Client: A tryptophan sits in a short loop between two strands at this site on my target, a peptidase S24/S26A/S26B/S26C domain-containing protein from Vibrionaceae.

The target sequence: MISLDINCGITGFENPTHTFLKQKLSLTQTFVHSPSSSSLISSPCDHLAAGIKRKDWLLVDSACSPLLSDVVLLEAWGELAIVKWGDAQRNSWEDGVLLLGVVILSIHHYRDPPLLPFHENMTDLDLHQLIVEQDHSTIFCRAQGLSMMPFVYEGDLLVLERHLSPREHDAVVVALNHDLVLKRLDRVTHRLYSDNPSFKAHHVTSSDYVRLHGVVRYTLRLLRTPQHQ

My starting minibinder, 82 residues long: SFSFKNKKVREPSKEEIEELEEFLKRQHKKGVNSWKEVIKKFKEEYGDEAKNILEALKFMQERGIVLPIYLIILINFLENNL

Folding the sequences together gives this model.
């Protein structure tokens, strides 16, 4: 059992009880607003400022006009790159650069990701069906706090699977002494620890109440807020 | 001329960034449009300094410093080939 001082808290999109019991959130409807101009790619590189790691899945919309704060996908000389638009110097001699689109959403996977299916755009690939393998065992939560940075930011959508048994060092959501927390599991040392090294790990003792709610499979981060009509 | 002589990870000078940009301009003017060939030429010109240059450019990226687009792409490609 584990005692925690201050940790990443979790809230659902809706009443947490309803979120855990009823699956009403569609990832496709929530995040894929322009299917015919959008596609998923595997990130070609890290972008630490946006919390993107190489091979994260990125939802890219080619019809969006970039803002200076946006992360964009570029192609030059047959190679892909991601950059913050405002950090890029656009010289006139760089005439071979193609702006492919704005990165709307990043998807980080923790456990056993499937291969990204071939598709031309998101009319051919349903985001919800790609992420959610078993509707009845999948739970959505929002991350709160800083303890799992740089991989989980406050406000990220967590995709949990209730049916999975945790492996060593999995990211898990647990109820610890009435607090709902996101931690890494170390069964050898009886610890729950954070990805952010500024947070102390906690030894689990017999006086703690610990209940597993699920193993984290994915985190989804909205990088561009949808525009209102 | 200018080179990456400092082995500590630090922010490159404006002059060092200009040198790298001029290298890329030379490849572009010669008609090079394959990053495989650019990397080959980069290793020939900078030799043992190539890893130090990559680390310095990544340091700038991590701090959000504005870089020419082709330099950003060079960083990404070098990471896979060094």

How do they meet?

Consultant: Every structure and change in binding here is predicted, not measured. That tryptophan, target Trp77, touches binder His28, Asn33, Trp35, Val38 and Tyr70. Binder Leu67 pairs backbones with target Asp87 and Gln89, while binder Ile69 rests against target Leu74, Ala88 and Val97.

Client: Which way does affinity move with arginine in place of His28, glutamine in place of Gly64, lysine in place of Val66 and valine in place of Phe77?

Consultant: Upward, by prediction, making this the current lead. Arg28 gives up target Trp93, keeps Trp77 and forms a salt bridge with Asp95. That charge pairing may help, though no mutation is isolated.

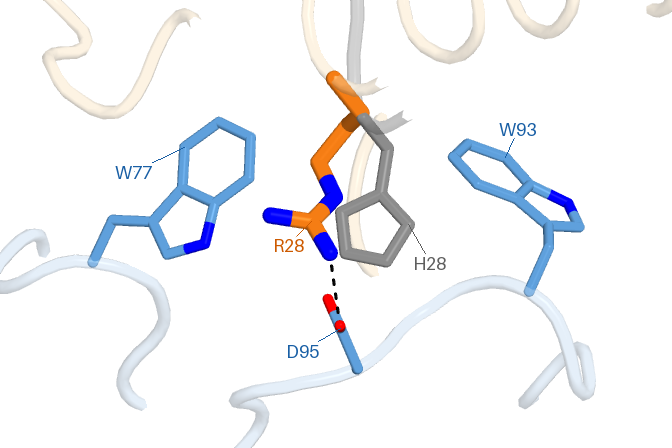
Arginine in place of His28 near target Trp77, Trp93 and Asp95, with the old side chain gray, the new orange and target residues blue. Only one of the repeated predictions is pictured each time, with dashes for its possible hydrogen bonds; the text counts only contacts that most of the models share.

Client: Is association disrupted by aspartate in place of Glu21, arginine in place of Gln64 and of binder Glu79, and alanine in place of Val77?

Consultant: Yes, predicted association suffers, so the lead stands. In a different pose, Arg64 pairs with target Glu75, but Asp21 loses the hydrogen bond to target Asn91 and lies near Glu120, which probably repels it.

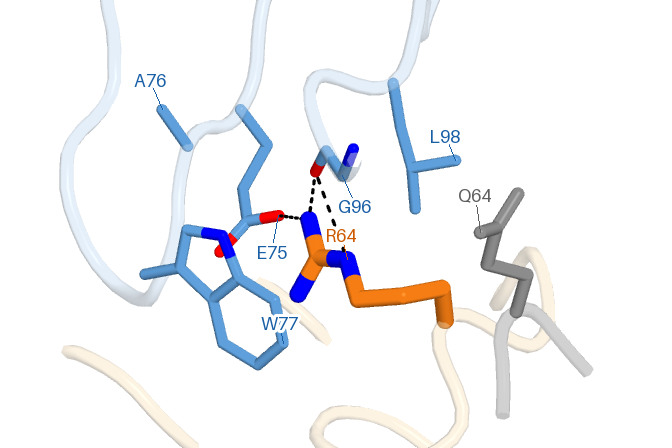
Arginine in place of Gln64 near target Glu75, Trp77 and Gly96, with the old binder laid onto the new pose.

Client: Is binding impaired by asparagine in place of Tyr70, valine in place of Asn76 and phenylalanine in place of Val77?

Consultant: Yes, in the model, and the variant is dropped. Tyr70 lies against target Ala76, Trp77, Trp93, Glu94 and Val97, whereas Asn70 only grazes Val97. The pose shifts and binder Glu21 and Lys25 leave target Trp93, apparently without enough compensation.

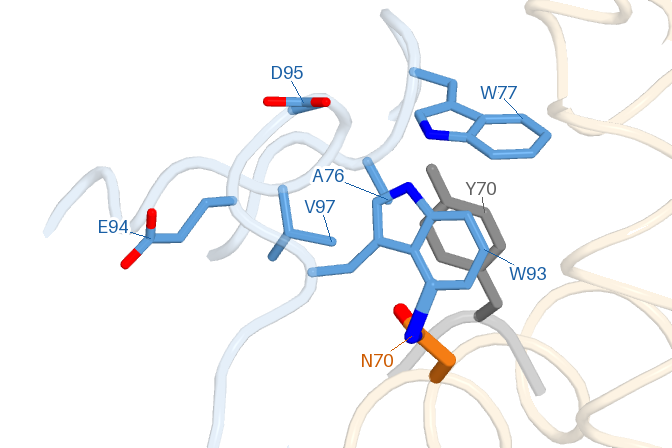
Asparagine in place of Tyr70 near target Trp77, Trp93, Glu94 and Val97.

Client: Is it a worse binder than the current lead with glutamine in place of Trp35 and phenylalanine in place of Val77?

Consultant: Yes, it is predicted to bind far worse. Trp35 contacts target Ala76, Trp77 and Glu79, and this lead may depend on that ring. No reliable pose emerges to confirm it.

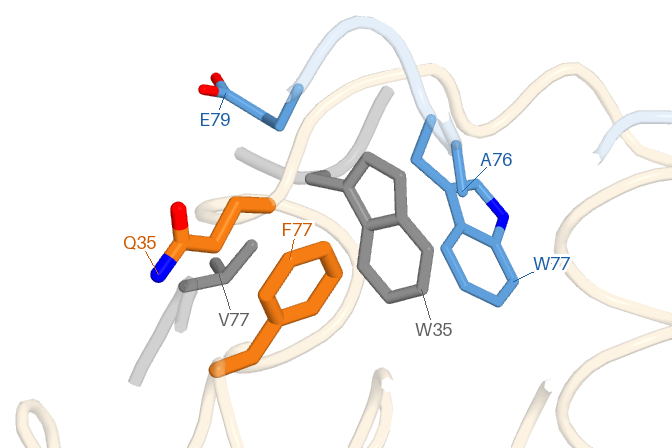
Glutamine in place of Trp35 and phenylalanine in place of Val77, with target Ala76, Trp77 and Glu79.

Client: Is the variant with leucine in place of both Val38 and Gln61, and asparagine in place of Tyr70, the better binder?

Consultant: Yes, predicted better, and it becomes the current lead. Leu38 stays on target Trp77, Leu61 gains target Asp87, and Asn70 trades tyrosine's broad packing for a hydrogen bond to target Glu94. The pose shifts, bringing binder Leu24, Gln27 and Val32 onto Trp77. Asn70 also appears in a losing variant, so its value seems to depend on context.

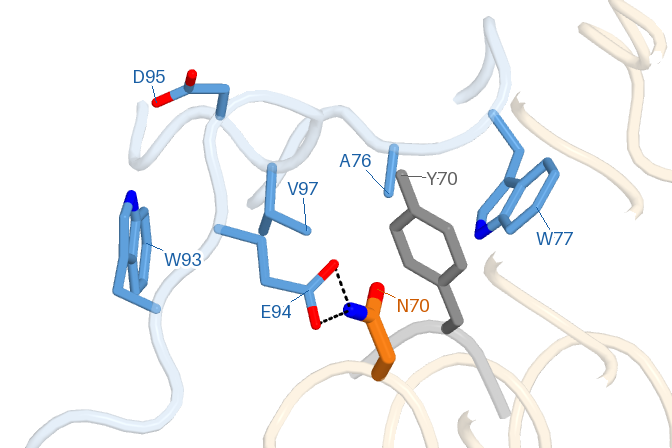
Asparagine in place of Tyr70 near target Trp77, Trp93 and Glu94.

Client: Where does affinity go with glutamine in place of both Asn33 and Ile69, and threonine in place of Leu67?

Consultant: Steeply downward in the prediction, with no dependable pose. In the lead, Ile69 nestles against target Leu74, Ala88 and Trp93, a greasy patch that probably suits a polar amide poorly.

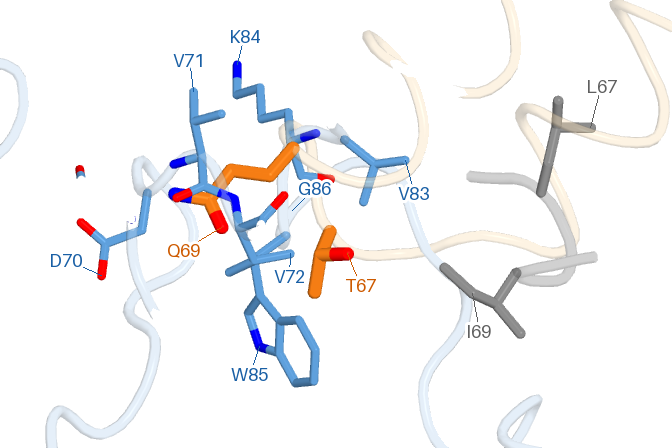
Glutamine in place of Ile69 and threonine in place of Leu67, laid onto the earlier pose, with target Val83, Lys84, Trp85 and Gly86.

Client: Do leucine in place of Arg28 and tyrosine in place of Trp35 disrupt association?

Consultant: Yes, modelled association is severely disrupted, and the binder's placement is uncertain. Both original residues touch target Trp77, and Trp35 hydrogen-bonds to the backbone of target Ala76. The replacements may not reproduce that fit.

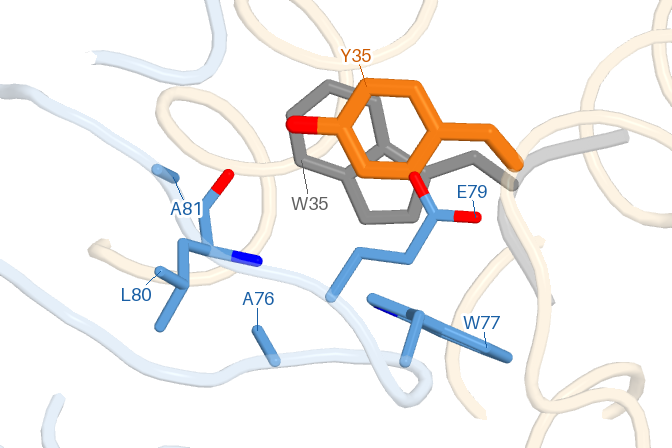
Tyrosine in place of Trp35, laid onto the earlier pose, near target Ala76, Trp77 and Glu79.

Client: Does glutamate in place of Ser34, Ile69 and Asn76 impair binding?

Consultant: Yes, predicted binding is greatly impaired, without a trustworthy pose. Burying a charge where Ile69 sits is probably costly, and the site's acidic residues may repel added glutamates.

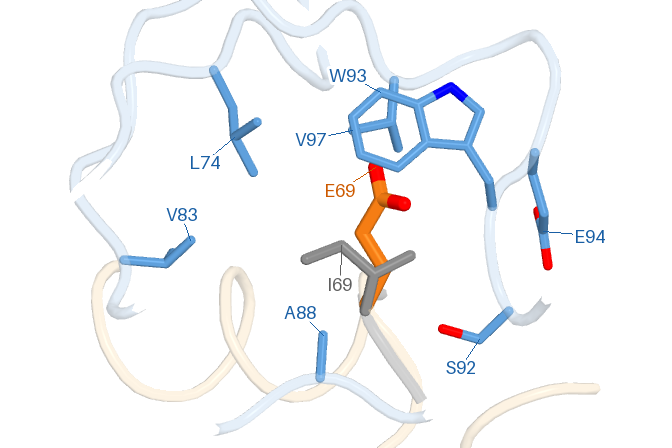
Glutamate in place of Ile69, laid onto the earlier pose, near target Leu74, Ala88 and Trp93.

Client: Does it bind worse with arginine in place of Leu67 and threonine in place of Ile69?

Consultant: Yes, far worse by prediction, and no clear pose forms. Threonine offers the target's Leu74 patch less nonpolar surface. Leu67 bonds through its backbone, so its contacts don't explain any effect of arginine.

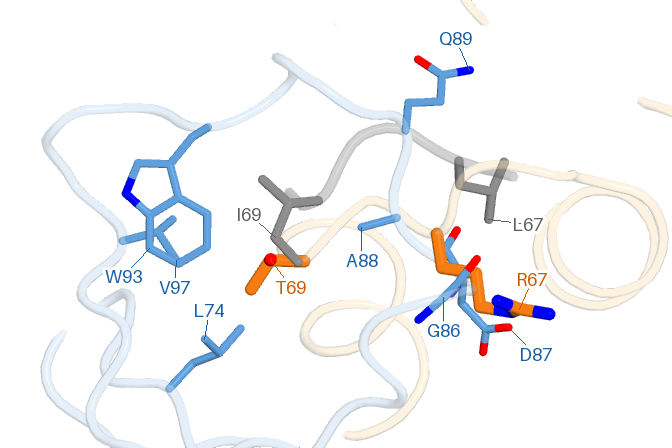
Threonine in place of Ile69 and arginine in place of Leu67, laid onto the earlier pose, near target Leu74, Asp87 and Gln89.

Client: Is the variant with isoleucine in place of Leu24, histidine in place of Leu67 and arginine in place of Asn70 better?

Consultant: No, predicted far worse, with the pose unresolved. In the lead, Leu24 touches target Trp77 and Asn70 bonds to target Glu94. Different shapes might disturb either contact, but the cause can't be assigned.

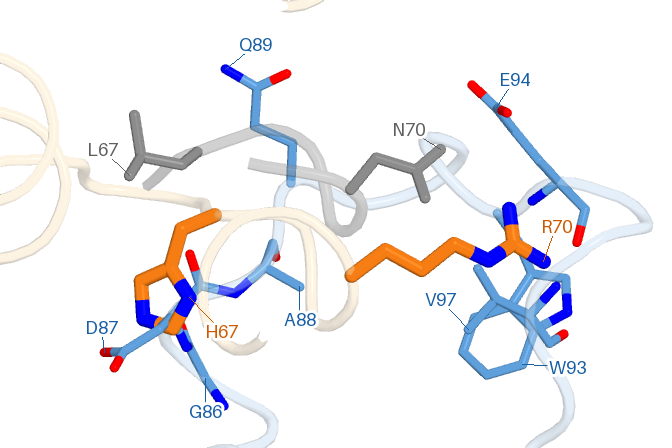
Arginine in place of Asn70 and histidine in place of Leu67, laid onto the earlier pose, near target Asp87, Gln89 and Glu94.

Client: Which way does affinity move with valine in place of both Ile39 and Ile72?

Consultant: Upward, as computed, so both mutations carry forward. Position 39 has no steady target contact either way, and Val72 meets target Val83, Asp87 and Ala88 just as isoleucine does. Binder Trp35 gains target Cys45, and binder Asn76 bonds to the backbone of target Asp46, perhaps because smaller side chains let the helices settle.

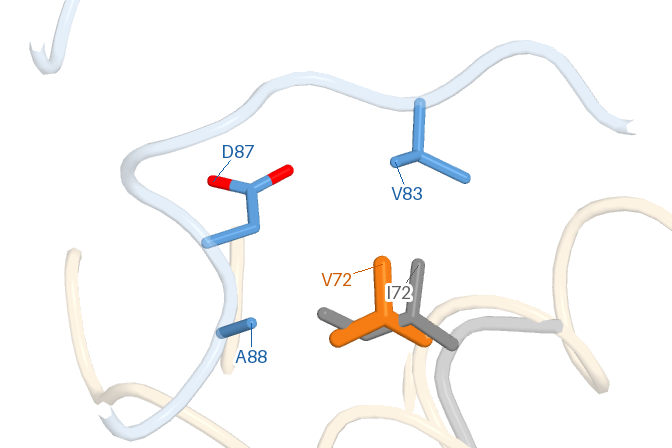
Valine in place of Ile72 near target Val83, Asp87 and Ala88.

Client: Is association disrupted by histidine in place of Arg28, valine in place of Leu38, isoleucine in place of Val72 and glutamine in place of Asn80?

Consultant: Yes, severely in the prediction, so the lead stays. The three restored residues still touch the target, but Gln80 loses Asn80's hold on target Cys45 and the Asp46 backbone. Binder Ser34 also loses its backbone bond to target Trp77. Both losses may contribute.

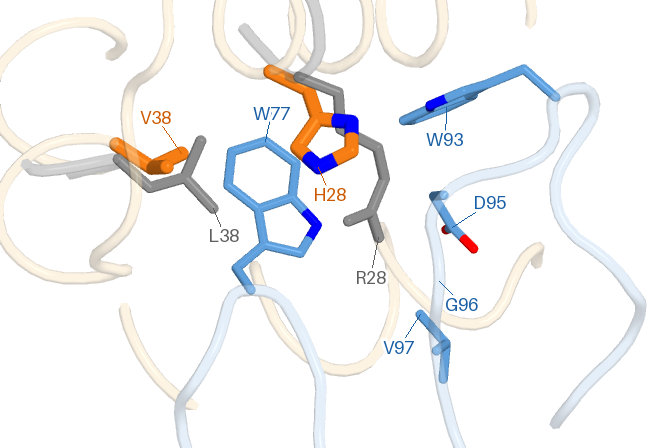
Histidine in place of Arg28 and valine in place of Leu38, near target Trp77, Asp95 and Gly96.

Client: Is binding impaired by lysine in place of Leu61 and glutamine in place of Leu67?

Consultant: Yes, expected binding is weaker. Gln67 keeps the backbone bonds, but Lys61 only brushes target Asp87 despite their opposite charges. Leucine's packing may be worth more there than charge.

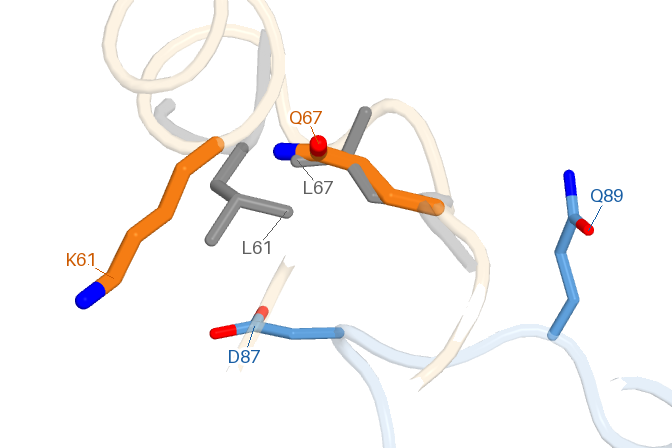
Glutamine in place of Leu67 and lysine in place of Leu61, near target Asp87 and Gln89.

Client: Is it a worse binder with phenylalanine in place of Leu24, valine in place of Gln27 and glycine in place of Leu61?

Consultant: Yes, it is modelled as far worse, with no convincing pose. Two residues lining target Trp77 change shape, while glycine removes the side chain on target Asp87 and may loosen its own helix.

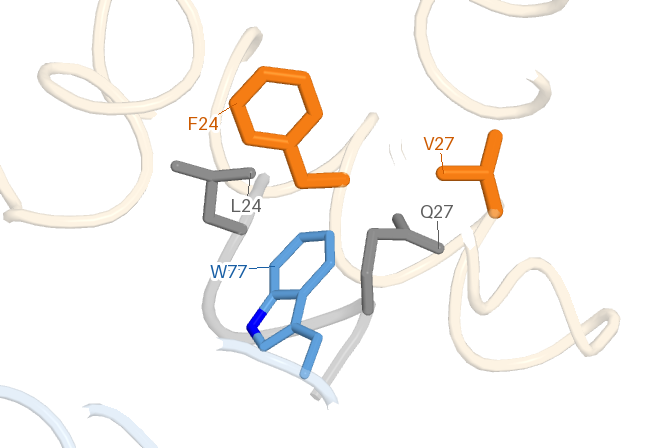
Phenylalanine in place of Leu24 and valine in place of Gln27, with target Trp77.

Client: Is the variant with glutamine in place of Trp35, lysine in place of Leu54, phenylalanine in place of Val77 and glutamate in place of Asn80 the better binder?

Consultant: Yes, predicted better, and it takes the lead. Of Trp35's partners, Gln35 keeps only target Glu79, but Phe77 reaches target Trp77 and Glu79, which valine in the previous lead does not. Glu80 retains target Cys45 and Asp46 and adds a salt bridge to target Arg54. Binder Lys54 makes no steady contact. Gln35 and Phe77 fare badly together in an earlier lead, so the salt bridge or the intervening mutations may make the difference.

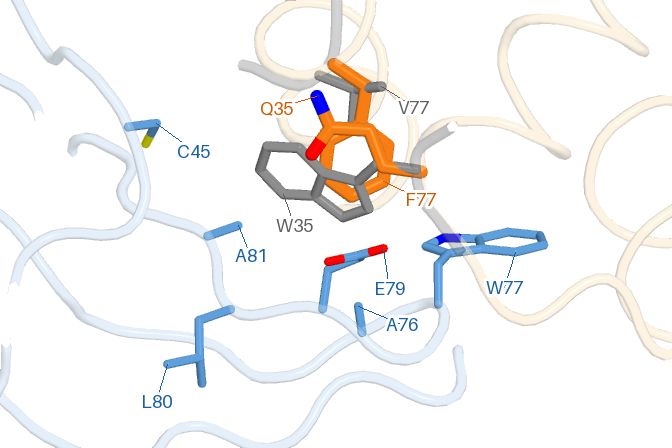
Glutamine in place of Trp35 and phenylalanine in place of Val77, near target Cys45, Trp77 and Glu79.

Client: Which design is best overall?

Consultant: That one, with a confident modelled interface and far better predicted binding than the start.

Its sequence: SFSFKNKKVREPSKEEIEELEEFLKRQRKKGVNSQKELVKKFKEEYGDEAKNIKEALKFMLERQIKLPINLVILINFLEENL

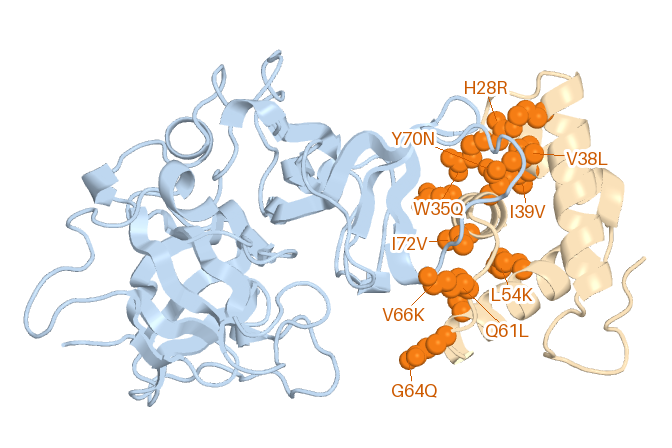
The whole final complex, with the target pale blue, the binder pale orange and side chains that differ from the start as orange spheres.

Client: What does this target want from a binder?

Consultant: The predictions favor surrounding target Trp77 with nonpolar binder residues, Leu24, Val32, Leu38 and Phe77, alongside Gln27, Asn70 and a long Arg28 that also reaches target Asp95. They favor backbone pairing through binder Ser34 and Leu67, with aliphatic side chains nearby: Ile69 on target Leu74 and Ala88, Val72 on target Val83, and Leu61 on target Asp87. At the edge, binder Glu80 appears to suit target Arg54.

They disfavor polar or charged replacements for binder Ile69 and Leu67, and lysine or glycine at 61, although each comes with other mutations. The rings of binder Trp35 and Tyr70 seem dispensable only when other contacts compensate, so avoid removing them without new packing around target Trp77.